A minibinder for a DUF59 domain-containing protein from Paraburkholderia

The chemical problem at this site is to cover aromatic and aliphatic side chains while also satisfying the arginines and exposed loop backbone among them. The target is a DUF59 domain-containing protein from Paraburkholderia, possibly one domain of it, and the binder is a helical, 79-residue miniprotein. All structures and binding outcomes here come from modelling, and none is measured.

Target sequence: MPDRDDVRRALERVVDPCSIATGIGISLVDMGMVQSIEVNAGIVRVVLKLTSPVCWQGANIIERVENVVGELQGVTSVECVLDAQAQWMPQDMNPAAQQKLRSVRPLEVVR

Starting binder sequence: QNRLQRARRLFYRFELLMARYMRTGDERIGRRVDRLEREIRRLARSLGVSPRLIDRIFEDHSGFMNEDFYGALNIIENQ

Structure prediction before any mutation:
């Protein structure tokens, strides 16, 4: 039977489509976009938060998650939803992924 | 420090208001979004965000607006 860690590992292979444009692929997990994973027997519910409420990629991300998680052995039902109330912050990212993003997208501030 | 927290709060409100504008097409909301953007730009500049980065944040279509804005404020906070 699948557990939460099996689902999380599968989601580590789902790349945030916006990160592809930078030349680096950063997973939904490393971006800190996975808010919760609930597994009850073969029924899986994944809650995501988007990095921005104006992100138009949300439907594509949901479809990708449902496909990847639905391929896991023992999974009979997948529901992926967006939590519009959750606020994403850069601190939600895996620290190594954040450093990698900053190297590709340097932030210019005046000292 | 109060200016950093205000900048974060204003940007969050800007995003929520932008999302409402995109859902409704309401030009009154759009004008409020524009005013809030101008205020955020002034505040960000006063905090030390470069003019080039400010333009990238509000004009870049790559989807990294949040990462850039909050990331810049985090850098400033740690200086």

At the start, the binder's first helix lies against target Pro53 and Val54, binder Gly48 and Ser50 pair with the backbone of target Val110 and Glu108, and the fourth helix runs past target Trp88, Leu101 and Leu107. Each variant changes the binder and is compared with the baseline, the best design up to that point.

When N2S/F64M is introduced, the predicted complex is tighter. Position 2 has no steady contact in either form. In the loop before the fourth helix, Met64 keeps the phenylalanine's packing on target Thr22, Leu101 and Arg105 but leaves Cys18 and Ser19. Binder Arg56 and Asp68 both disengage from target Arg102, removing a repulsion and a salt bridge. A flexible side chain may fit better here, though neither change is isolated. Both enter the baseline.

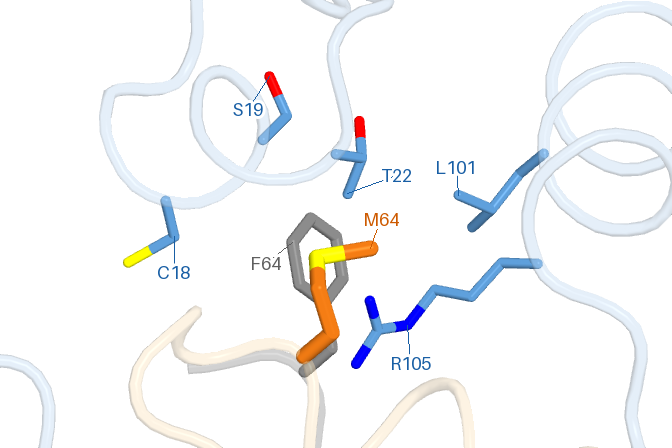
F64M beside target Cys18, Ser19, Thr22, Leu101 and Arg105, with the old side chain gray, the new one orange and target residues blue. These views use one predicted model apiece and draw its polar contacts as dashes; the text goes by what most predictions agree on, which may be fewer bonds.

The S62M/G63S variant is predicted to bind far less strongly than the baseline, and it has no reliable docked position. Both original loop residues only graze target Cys18, with Ser62 also near Arg105. So little contact is at stake that crowding or an altered loop shape seems the likelier cause.

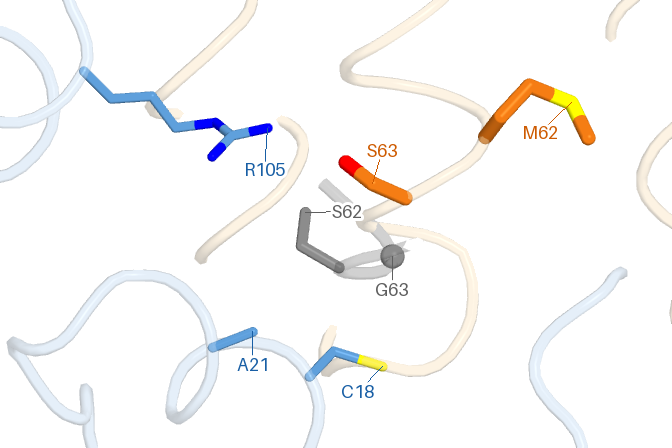
S62M/G63S laid onto the earlier design's pose, near target Cys18, Ala21 and Arg105.

Once L53I/G71W is in the sequence, expected affinity is much lower, and the binder's placement becomes uncertain. Leu53, in the third helix, rests on target Leu107 and Glu108, while Gly71, in the fourth, skims Pro90, Arg102 and Leu107. Tryptophan may not fit that gap, or the branching of isoleucine may disturb the packing.

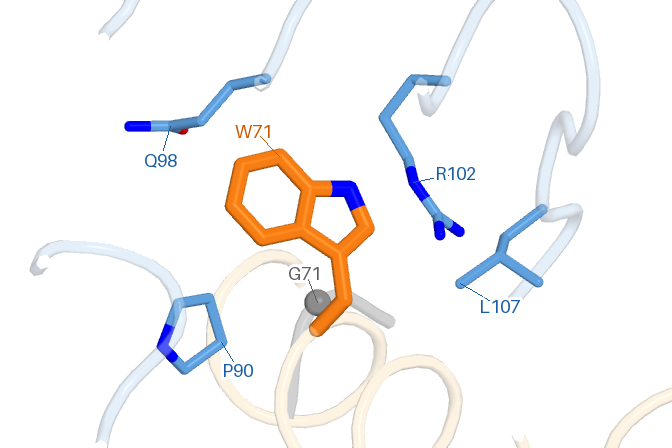
G71W among target Pro90, Gln98, Arg102 and Leu107.

For N66Q/I76E, the prediction is a large regression, with no dependable complex. In the baseline, Asn66 hydrogen bonds to the backbone of target Thr51 and lies against Ser52 and Trp88, and Ile76 covers target Val109. The longer amide could overshoot its partner, and glutamate puts a charge against a hydrophobic side chain.

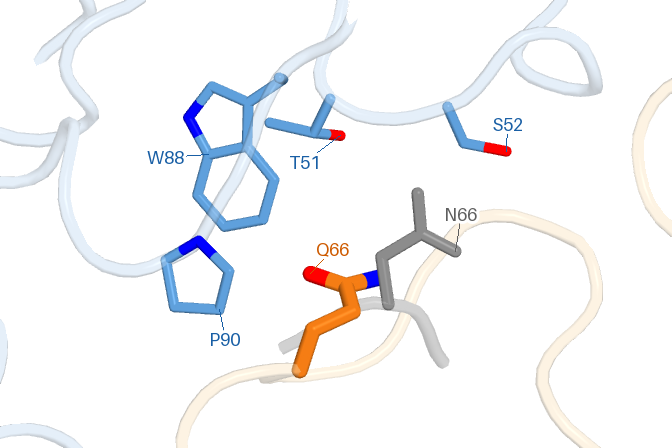
N66Q laid onto the earlier design's pose, near target Thr51, Ser52, Trp88 and Pro90.

With A72G/I75T, computed affinity declines steeply and the docking is unresolved. Ala72 brushes target Leu107 and Val109, and Ile75 sits on Leu107. Glycine tends to loosen a helix and threonine is smaller and more polar than isoleucine, so either could weaken this hydrophobic face.

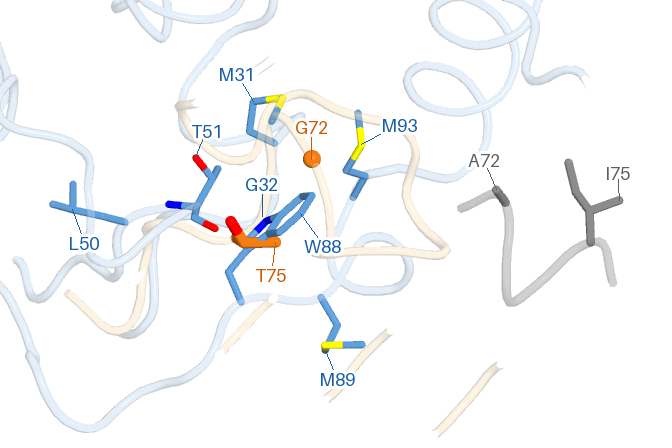
A72G/I75T laid onto the earlier design's pose, with target Met31, Leu50, Thr51, Trp88, Met89 and Met93.

When E15K/L53N is introduced, the modelled complex is much weaker and has no settled arrangement. Glu15, in the first helix, had hydrogen bonded to target Ser52 and leaned on Pro53. Lysine reverses its charge, while asparagine makes the contact with target Leu107 polar. Their effects cannot be separated.

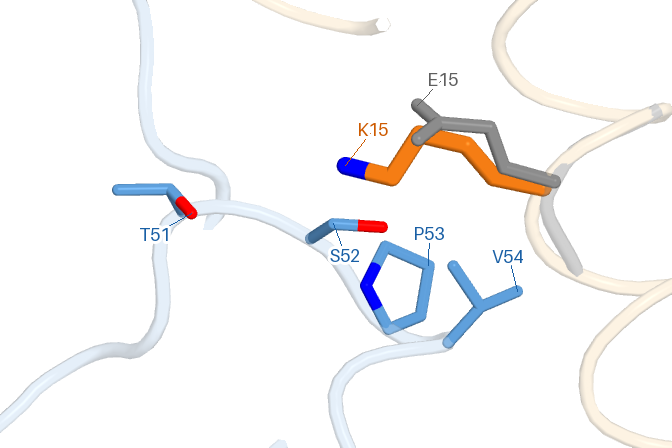
E15K laid onto the earlier design's pose, near target Thr51, Ser52, Pro53 and Val54.

The G48F/S62W variant is expected to bind far more weakly than the baseline, without a trustworthy placement. Gly48 bonds main chain to main chain with target Val110, a pairing that may need glycine's conformational freedom. Tryptophan also adds considerable bulk near target Cys18 and Arg105.

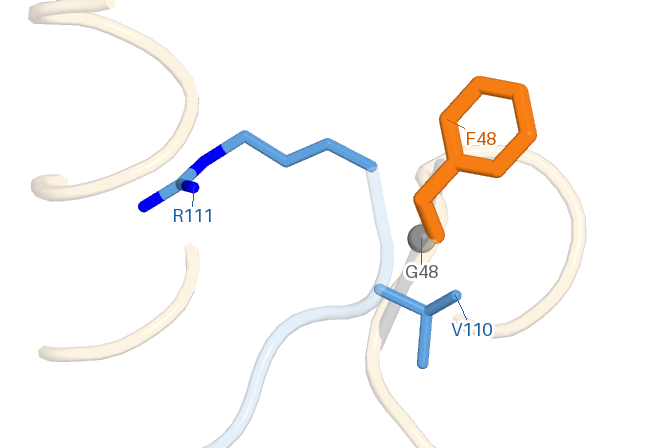
G48F beside target Val110 and Arg111.

Once E67R is in the sequence, predicted affinity is higher. Like the glutamate, this fourth-helix arginine packs against target Trp88 and Leu101, but it also reaches Leu107 and hydrogen bonds to the backbone of Arg105. That reach apparently outweighs the nearby positive charge of Arg105 and the loss of binder Met64's contact with Leu101. E67R joins the baseline.

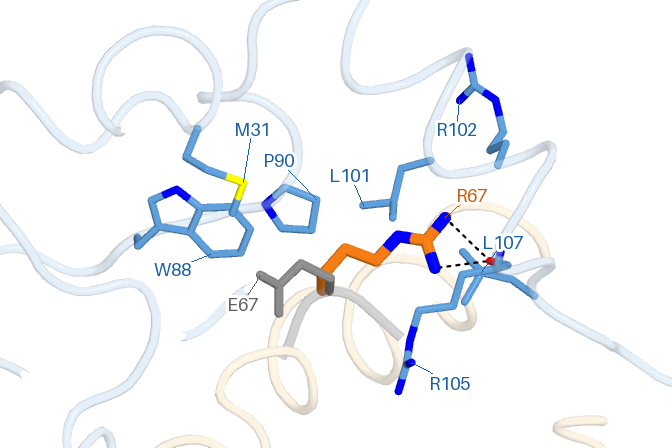
E67R among target Met31, Trp88, Pro90, Leu101, Arg102, Arg105 and Leu107.

For R52M/N66T, the prediction is essentially no change, and the baseline stands. Arg52, in the third helix, only grazes target Glu108, and methionine finds no steady partner. Thr66 preserves the bond to the target's Thr51 backbone and the packing on Trp88, and it hydrogen bonds to Ser52. A short polar residue seems sufficient here.

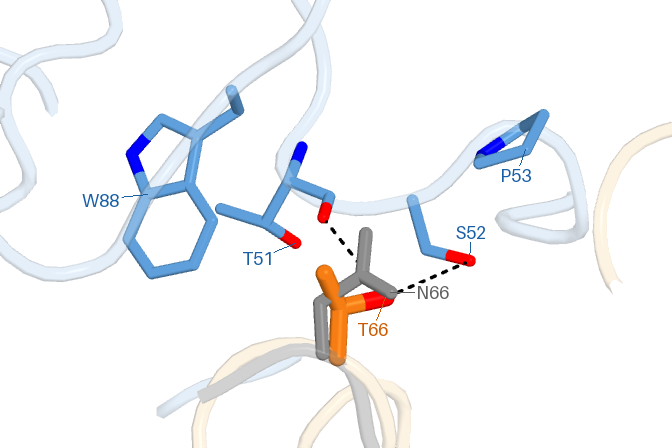
N66T beside target Thr51, Ser52, Pro53 and Trp88.

With L16F/R67E, computed affinity falls sharply. Phe16, in the first helix, touches target Pro53 as leucine did. Glu67 keeps Trp88 and Leu101 but gives up Leu107 and the Arg105 backbone bond, while binder Asn66 gains packing on target Thr51. The reversion probably accounts for part of the loss, and the larger Phe16 may add to it.

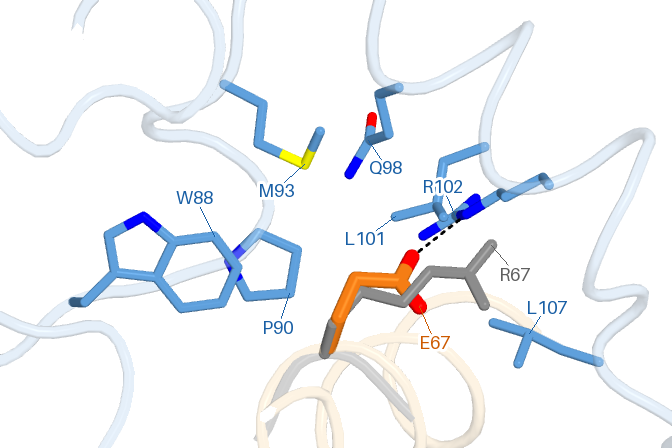
R67E among target Trp88, Pro90, Met93, Gln98, Leu101, Arg102 and Leu107.

When V49E/L53G is introduced, the predicted complex is far weaker and its geometry is in doubt. Glycine removes the side chain that covers target Leu107. Loop residue Val49 lies at the edge of target Glu108, so a glutamate there could also be repelled.

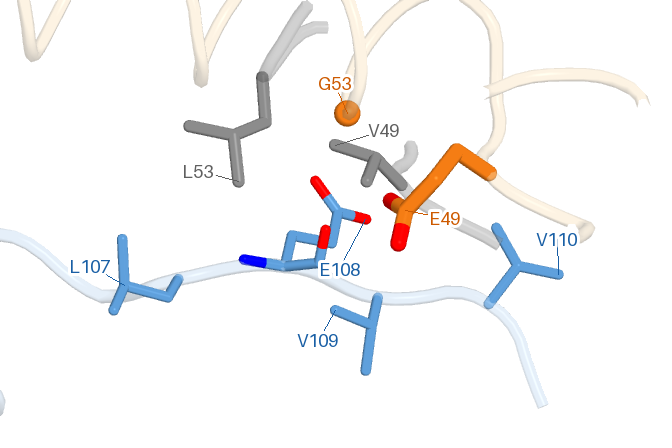
V49E/L53G laid onto the earlier design's pose, near target Leu107, Glu108, Val109 and Val110.

The S62G variant is predicted to bind about as strongly as the baseline, which is retained. The serine's faint contacts with target Cys18 and Arg105 disappear at no evident cost, suggesting that this side chain contributes little.

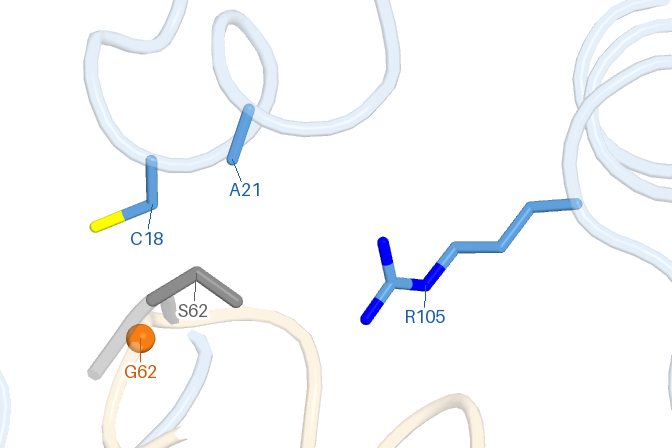
S62G near target Cys18, Ala21 and Arg105.

Once I75V/Q79N is in the sequence, expected affinity is about the same, so neither change is kept. Valine still covers target Leu107 and Val109. The terminal Asn79 loses the glutamine's hydrogen bond to target Arg111, and binder Asp68 comes off Leu107. Both contacts appear dispensable as long as position 75 holds its patch.

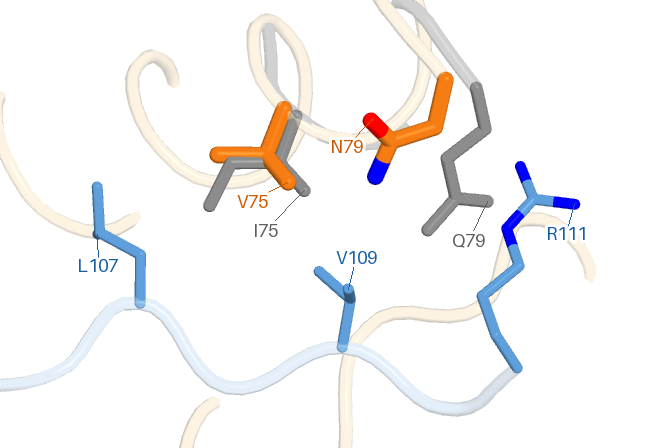
I75V/Q79N beside target Leu107, Val109 and Arg111.

For V49I, the prediction is level with the baseline, which stays. Both side chains merely skim target Glu108, so the extra carbon finds nothing new to cover.

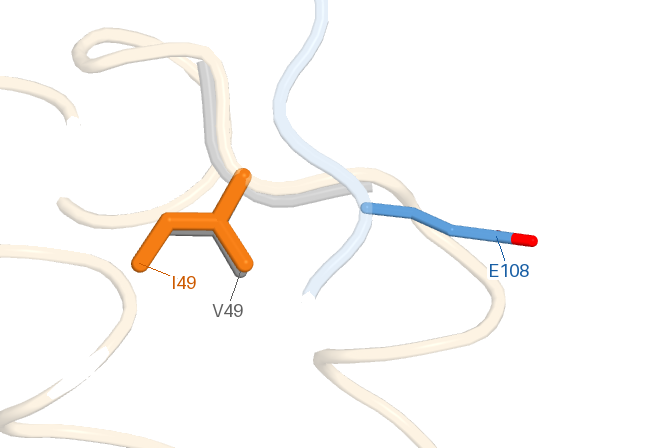
V49I beside target Glu108.

With G63A, computed affinity drops heavily and no convincing complex forms. Gly63 only brushes target Cys18 and Thr51, yet one added methyl group is enough. The loop probably needs a backbone angle or a close approach that only glycine allows, which would also explain the S62M/G63S result.

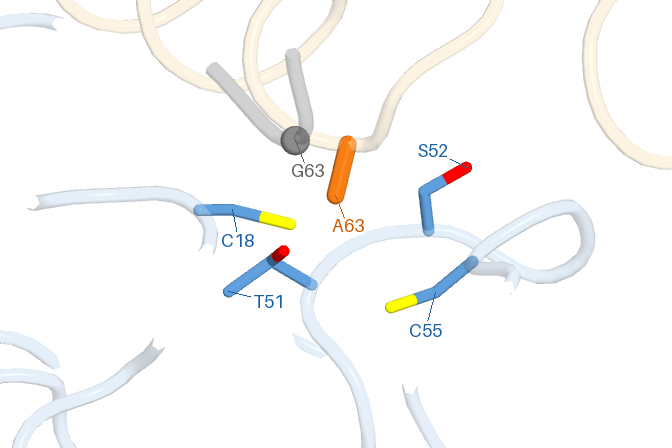
G63A near target Cys18, Thr51, Ser52 and Cys55.

When E15T/V49A is introduced, the modelled complex is much weaker, with the binder's position undetermined. Threonine may be too short to repeat Glu15's contacts with target Ser52 and Pro53. Val49 hardly meets the target, but shrinking it could unsettle the loop that pairs with Glu108 and Val110.

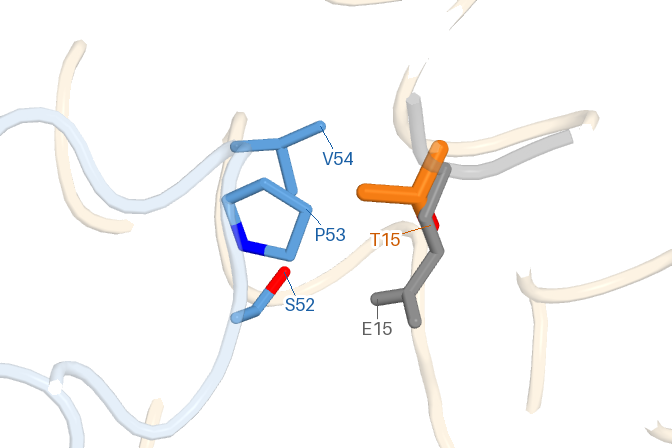
E15T laid onto the earlier design's pose, near target Ser52, Pro53 and Val54.

The M64H/R67W variant is predicted to bind far less strongly than the baseline. His64 keeps target Thr22 and Arg105, adds packing on Cys18 and Ala21, and bonds to the Cys18 backbone. Trp67 keeps Trp88 and Leu101 but lies toward Ser19, Thr22 and Met31, giving up Leu107 and the Arg105 bond. The new contacts evidently do not compensate, though the loss cannot be assigned to either change.

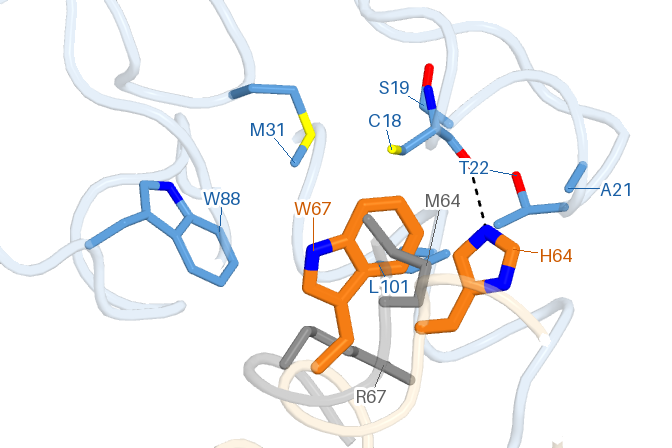
M64H/R67W among target Cys18, Ser19, Ala21, Thr22, Met31, Trp88 and Leu101.

Once R3L/R67W is in the sequence, predicted affinity is higher. Position 3 makes no steady contact before or after. With Met64 present, Trp67 lies among target Trp88, Pro90, Met93, Gln98, Leu101, Arg102, Arg105 and Leu107, replacing the arginine's backbone bond and charge repulsion with broad packing. Binder Tyr12 and Leu16 pick up target Gln85, and Met18 replaces Leu16 on Pro53. Binder Glu15 and Asn66 lose their earlier hydrogen bonds to target Ser52 and Thr51. The ring's placement plausibly explains the contrast with M64H/R67W, although Leu3 may contribute. Both changes are kept.

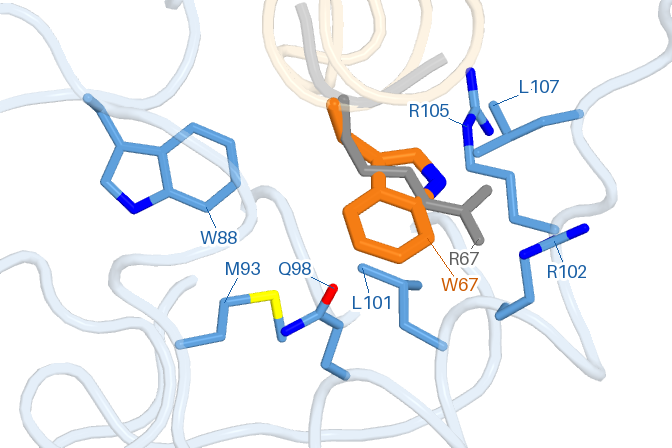
R67W among target Trp88, Met93, Gln98, Leu101, Arg102, Arg105 and Leu107.

The best design overall is therefore N2S/R3L/F64M/E67W relative to the start. It is predicted to bind far better than the starting binder, and its interface is modelled with confidence.

Final binder sequence: QSLLQRARRLFYRFELLMARYMRTGDERIGRRVDRLEREIRRLARSLGVSPRLIDRIFEDHSGMMNWDFYGALNIIENQ

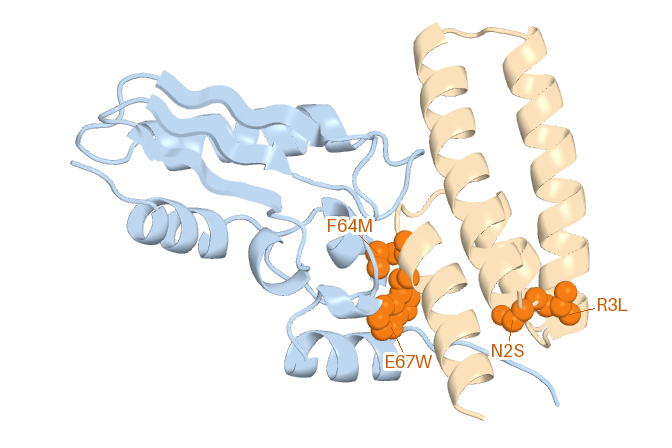
The whole final complex, with the target pale blue, the binder pale orange and side chains that differ from the start as orange spheres.

Against this target, the predictions favor a large side chain at binder position 67 that reaches from target Trp88 and Leu101 to Leu107. Arginine improves on glutamate, and tryptophan appears in the best design alongside Met64, but fares poorly with His64. The preceding loop is best left with glycine at 63, a small residue at 62 and a short polar one, asparagine or threonine, at 66 beside target Thr51.

The predictions also favor aliphatic cover for target Leu107 and Val109, supplied by binder Leu53, isoleucine or valine at 75, and Ile76. The best design retains Gly48 and Ser50 for backbone pairing, Asp60 and Asp68 for salt bridges to target Arg105, and Glu15 against target Pro53. The clearest thing to avoid is a side chain at 63. Bulk at 48, 62 or 71, polar residues on the aliphatic patch, and replacement of Leu53 or Glu15 also look risky, though that evidence comes only from paired changes.